# Mutating a minibinder against a nitrate reductase domain

The target is the cytochrome b5 heme-binding domain of nitrate reductase [NADPH] from Phytophthora infestans.

Target sequence: LPLIFADEVAKHNSKKSCWFICRDLVYDATPFLDEHPGGATSILLCGGTDCTDEFESIHSTKAWQMLKKYCIGRCS

Starting binder: QYVFTPEELEELRRAAREAGYTLASAKIVREPGAREALARIRFEGRKSDMLRMPAEEGEPPVSILRRGLLRAAERARAGIPPNAKDVLLN

Folding the sequences together gives this model.
């Protein structure tokens, strides 16, 4: 996996490009925004940031499997 | 995507202190034209709380987030755990 710094992740906080950090992995959630049950706005709250706590308590099953497809790197 | 001025950030931090908490971070997202905004508020020593906030047309983002911050503080005082599930899962 490529290494991605948190400063780079922070630049991706819009509907055009939305990344977040979860468990030290970086996810490109941009294609996911239209498919998420809570809508794009809820995922955008996590854009550019570390949302490990938020996601661990909520996405324990099929959401985690779906999220694997969007992993693009490891946060350093 | 709202970038707050230093004056707006200090206003939010002061509101948190007056409510008995130290603000660690705050973020707000609102779709154009929506009557609702989503707020993410974290007080130091606690996990983030996510809230759906009613919002007036033209209401400044700092005003909406201040109200959300106060609601998050009320939830903390009432012993309600911070939670993201309701916002993230609907």

All structures and outcomes here are computed, not measured.

## 1. Lys27Tyr

Would Lys27Tyr make the binder better? Probably not; predicted binding looks unchanged. On the binder's first strand, Lys27 rests against target Leu45 and hydrogen-bonds to the backbone of Leu44 and Gly47. Tyrosine instead lies against target Thr49. New hydrogen bonds from binder Gln1 may compensate. Lysine stays.

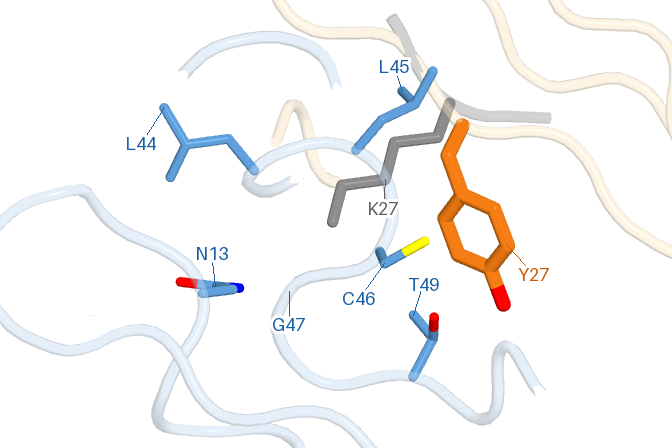
Lys27Tyr, with the old side chain gray, the new one orange and target residues, including Leu45 and Thr49, blue. Here and below, any dashes link polar atoms that lie close in one sampled model; a bond that most other predictions lack is treated as absent in the text.

## 2. Lys27Arg

With Lys27Arg, would the binder hold on more firmly? Yes, according to the prediction. Arginine keeps the contacts with target Leu45 and Gly47, but bonds to the backbone of Leu45 instead of Leu44. Its broad guanidinium group may bridge these carbonyls better than lysine's single amine. This becomes the working design.

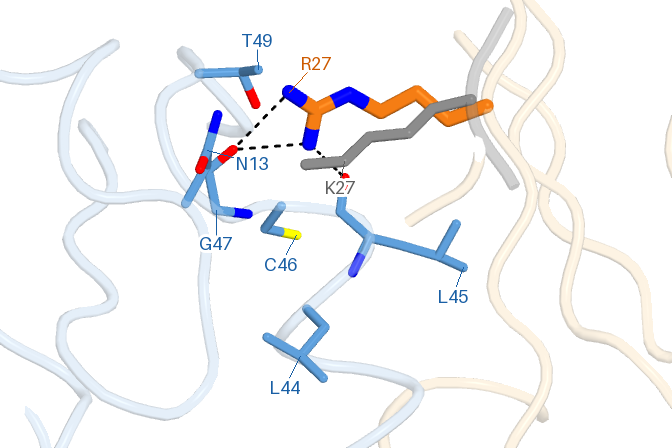
Lys27Arg beside target Leu44, Leu45 and Gly47.

## 3. Met53Ile

Does Met53Ile at least match the working design? Yes, it is predicted to surpass it, and is kept. Neither side chain at this third-strand position steadily touches the target, so contacts don't explain the gain. Isoleucine favors strands and may steady the fold.

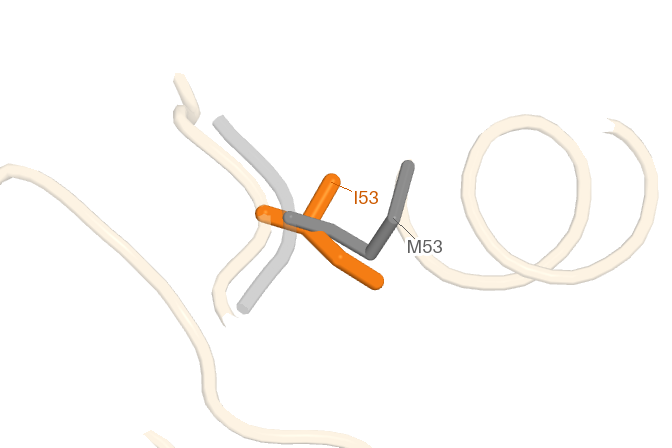
Met53Ile, with no target residue close enough to draw.

## 4. Arg30His/Glu31Trp/Arg40His

Is Arg30His/Glu31Trp/Arg40His a stronger binder? No, it is predicted to be far weaker. In a binder loop, Arg30 has no lasting target contact, while Glu31 forms a salt bridge with target Lys15 and a hydrogen bond with Thr41. Second-strand Arg40 pairs with target Glu54 and makes several hydrogen bonds.

The variant cannot be placed reliably on the target. Removing both salt bridges is a plausible cause, but no single mutation can take the blame.

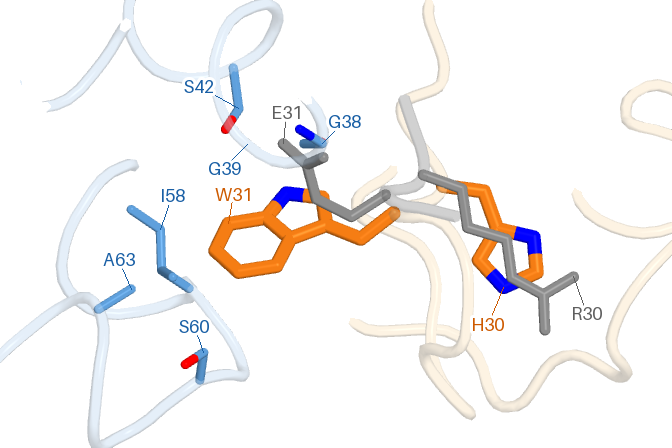
Glu31Trp and Arg30His near target Ser42, Ile58 and Ser60, with the old binder overlaid on the new pose.

## 5. Ala39Val

Would Ala39Val improve the binder? Probably not; the prediction looks worse. Either side chain at this second-strand position only grazes target Leu45. The cost may be indirect, since binder Arg27 loses its hydrogen bond to that leucine and binder Leu88 leaves target Phe55.

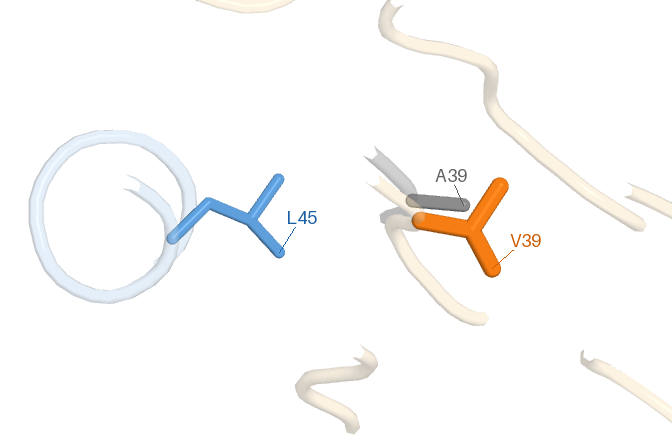
Ala39Val beside target Leu45.

## 6. Ala84Arg

Would Ala84Arg tighten the binder's hold? No, the modelled hold is much looser. The small loop alanine sits against target Glu54. Arginine adds contacts with target Asp53 and Ser57, but binder Arg40 loses its bond to the target's Leu45 backbone. A positive charge beside two acids sounds attractive, and the contacts don't clearly explain so large a drop.

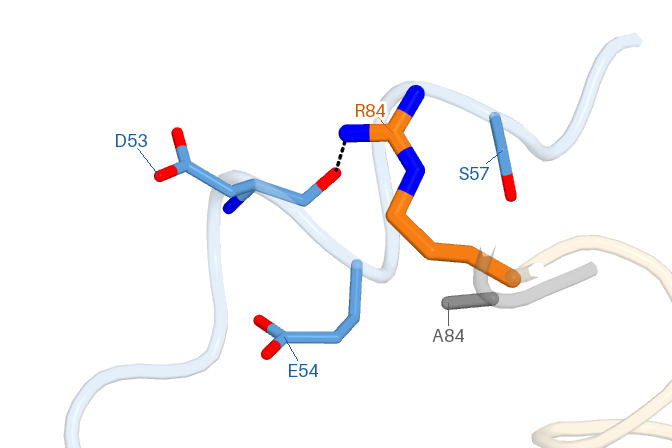
Ala84Arg beside target Asp53, Glu54 and Ser57.

## 7. Arg40Ala

Does Arg40Ala clear the bar set by the working design? No, it is predicted to fall far short. Arg40 hydrogen-bonds to target Thr49 and the backbone of Leu45 and Asp50, and forms a salt bridge with Glu54. Alanine still touches target Leu45 and Glu54, but makes none of those bonds, and the binder shifts. That suggests the polar network anchors it.

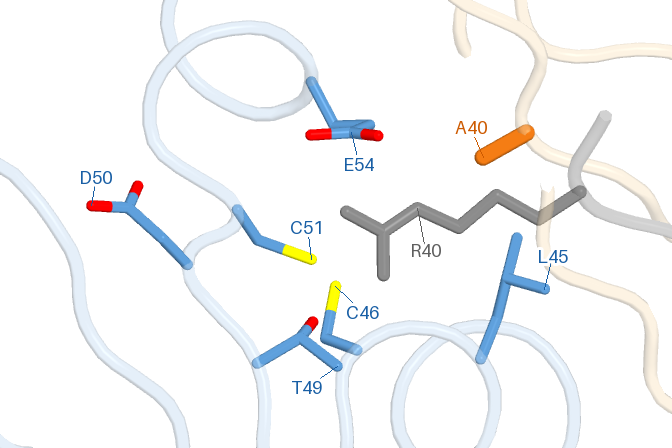
Arg40Ala among target Leu45, Thr49, Asp50 and Glu54.

## 8. Leu88Phe

Is the Leu88Phe variant a stronger binder? No, its computed binding is much weaker. In the binder's tail, Leu88 nestles between two target helices, against Ser42, Glu54, Phe55 and Ile58. Phenylalanine gives up Glu54 and reaches target Ile43, Cys46 and Cys51. Despite touching more, the rigid ring may fit this groove less comfortably.

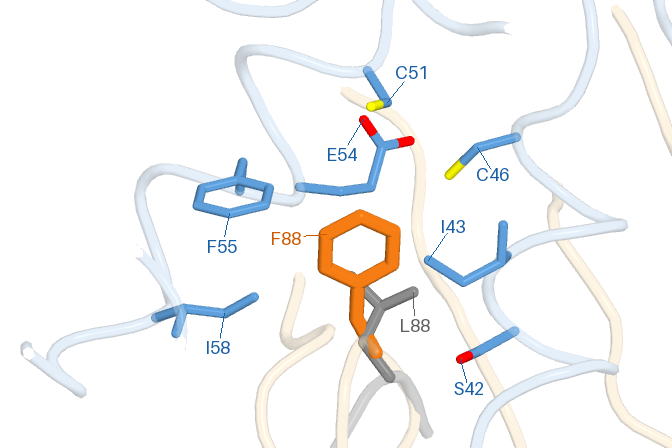
Leu88Phe among target Ile43, Cys46, Phe55 and Ile58.

## 9. Arg40Phe

Would Arg40Phe make the binder better? Probably not; it is predicted to be far worse. No dependable bound arrangement emerges, so the new contacts are unknown. Phenylalanine offers bulk, but cannot replace arginine's hydrogen bonds or its salt bridge to target Glu54. As with alanine, the missing polar chemistry probably matters.

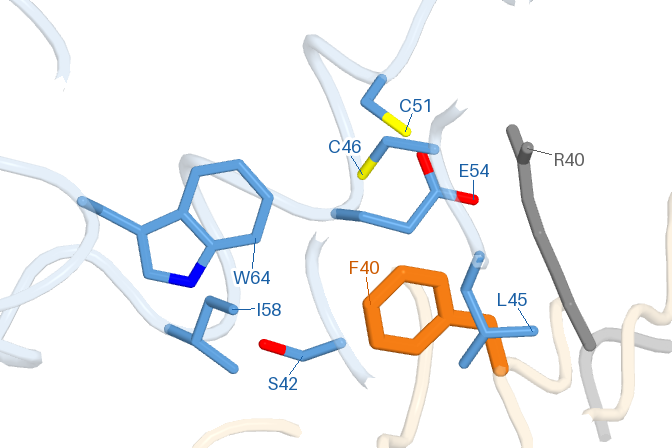
Arg40Phe with target Leu45, Cys46 and Glu54.

## 10. Arg27Lys

With the reversion Arg27Lys, would the binder grip more firmly? No, less firmly, by the prediction. Lysine again bonds to the backbone of target Leu44 rather than Leu45, keeping Gly47. Both side chains are positive, so arginine's advantage likely lies in its hydrogen-bond geometry.

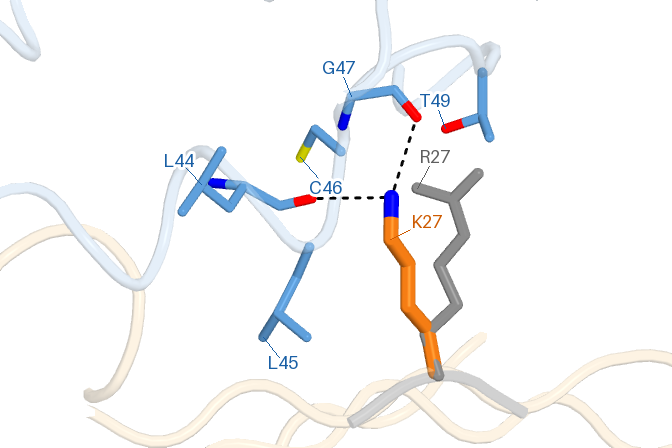
Arg27Lys beside target Leu44, Leu45 and Gly47.

## 11. Ala39Val/Gly68Ala/Asn83Ser

Is Ala39Val/Gly68Ala/Asn83Ser at least as good as the working design? Yes, it is predicted to edge ahead, and all three mutations carry forward. Before and after, binder position 39 only brushes target Leu45, loop position 83 only brushes target Ser57, and position 68 makes no steady contact. In the tail, Leu88 gains target Cys46, and Leu89 trades target Ile58 for Phe55.

Ala68 may stabilize the binder's second helix, where it sits. Since Ala39Val alone fares worse, its companions seem to compensate, though neither is tested separately.

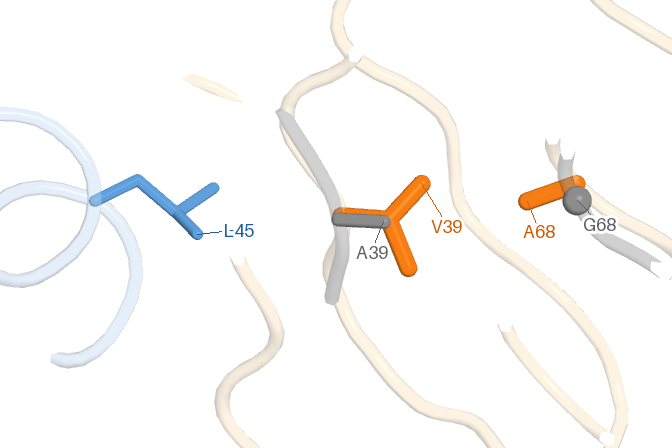
Ala39Val and Gly68Ala, with target Leu45.

## 12. Lys85Leu

Does Lys85Leu give a stronger binder? No, it is expected to be far weaker. Loop residue Lys85 bonds to target Ser57 through its own backbone. Leucine instead settles against target Ser42, Cys46, Glu54, Phe55 and Ile58, while binder Met50 and Ala84 lose touch with Glu54. This is largely the groove binder Leu88 uses, so the leucines may compete.

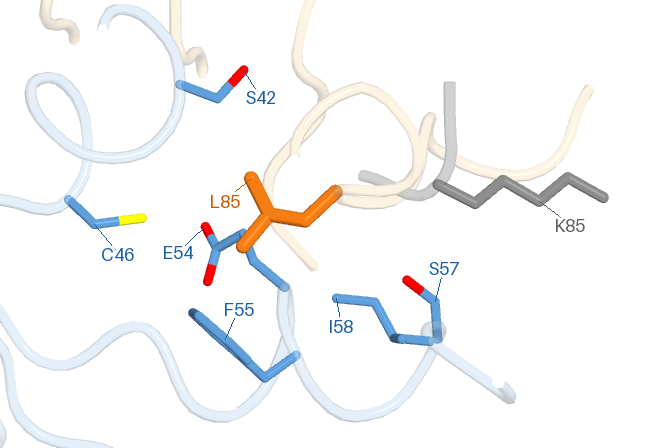
Lys85Leu among target Ser42, Glu54, Phe55 and Ile58.

## 13. Lys85Tyr

Would Lys85Tyr be an improvement? Probably not; predicted binding is much worse. The bond to target Ser57 goes, and tyrosine leans on Ser42 and Glu54, hydrogen-bonding to the Ser42 backbone. Binder Arg27 loses its hold on target Leu45. Like leucine, this less polar side chain may tuck inward and disturb contacts elsewhere.

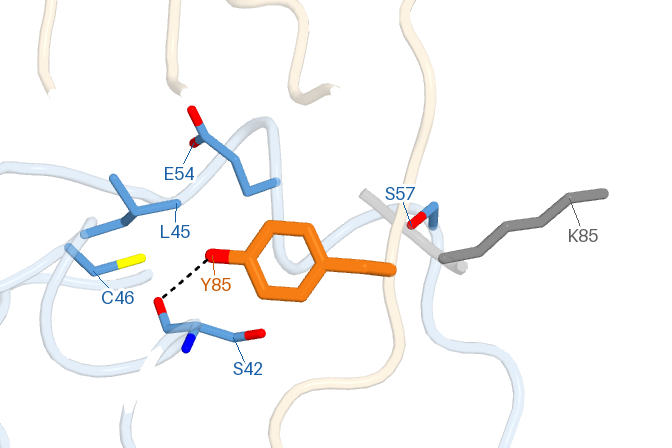
Lys85Tyr near target Ser42, Glu54 and Ser57.

## 14. Tyr21Phe

Would the binder hold more firmly with Tyr21Phe? Yes, slightly, in the prediction, and the mutation joins the working design. It removes a hydroxyl from a loop residue that has no steady target contact in either form. Binder Lys85 gains contact with target Ile58, but any link is indirect.

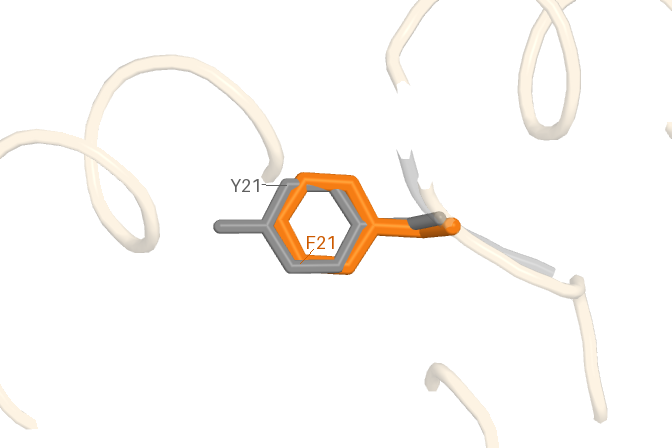
Tyr21Phe, with no target residue near enough to show.

## 15. Ser83Thr/Lys85Arg/Leu88Phe

Does Ser83Thr/Lys85Arg/Leu88Phe measure up to the working design? No, it is predicted to fall short. In the binder's tail, Thr83 hydrogen-bonds to target Ser57, which serine only skims, and Arg85 adds a bond to the target's Ile58 backbone. Phe88 exchanges target Cys46 and Glu54 for His36, Ser42 and Ile43. Leu88Phe is the likeliest culprit, given its result alone in an earlier design.

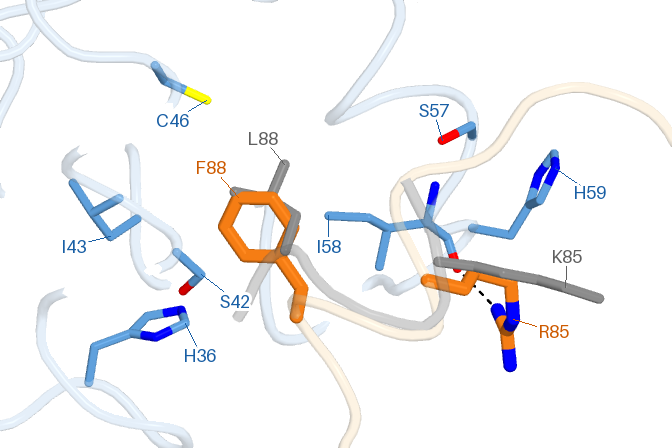
Leu88Phe and Lys85Arg near target His36, Ser42, Ile43 and Ile58.

## What this target wants

The best design is variant 14, which carries Tyr21Phe/Lys27Arg/Ala39Val/Met53Ile/Gly68Ala/Asn83Ser. Its interface is confidently modelled, and it is predicted to bind far better than the start.

Final binder: QYVFTPEELEELRRAAREAGFTLASARIVREPGAREALVRIRFEGRKSDMLRIPAEEGEPPVSILRRALLRAAERARAGIPPSAKDVLLN

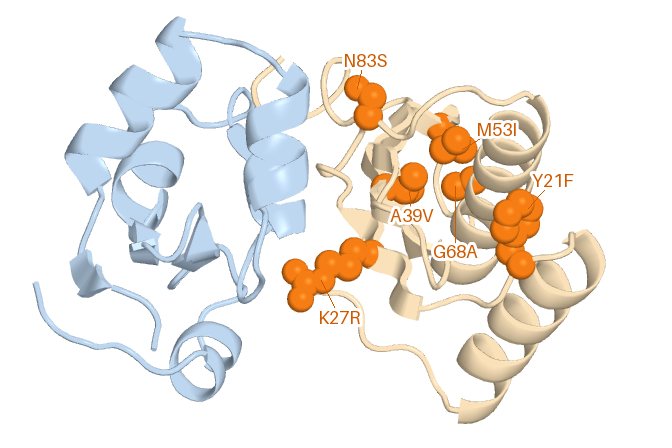
The final complex, with the target pale blue, the binder pale orange and side chains changed from the start as orange spheres.

The predictions favor two binder arginines that reach exposed target backbone: Arg27 at Leu45 and Gly47, and Arg40 at Leu45 and Asp50, with further bonds to Thr49 and Glu54. Nearby, nonpolar binder residues Val29, Leu38 and Met50 cover the target helix bearing Thr41 and Leu45, and binder Glu31 pairs with target Lys15, though none of these four is tested alone.

In the binder's tail, the predictions favor a small Ala84 against target Glu54, a charged Lys85, and leucine at 88 beside target Phe55 and Ile58, with binder Leu89 adding hydrophobic contact. Away from the interface, they favor Ile53 and, slightly, Phe21. They argue against replacing Arg40, or placing arginine at 84, leucine or tyrosine at 85, or phenylalanine at 88, even when the new side chain touches more of the target.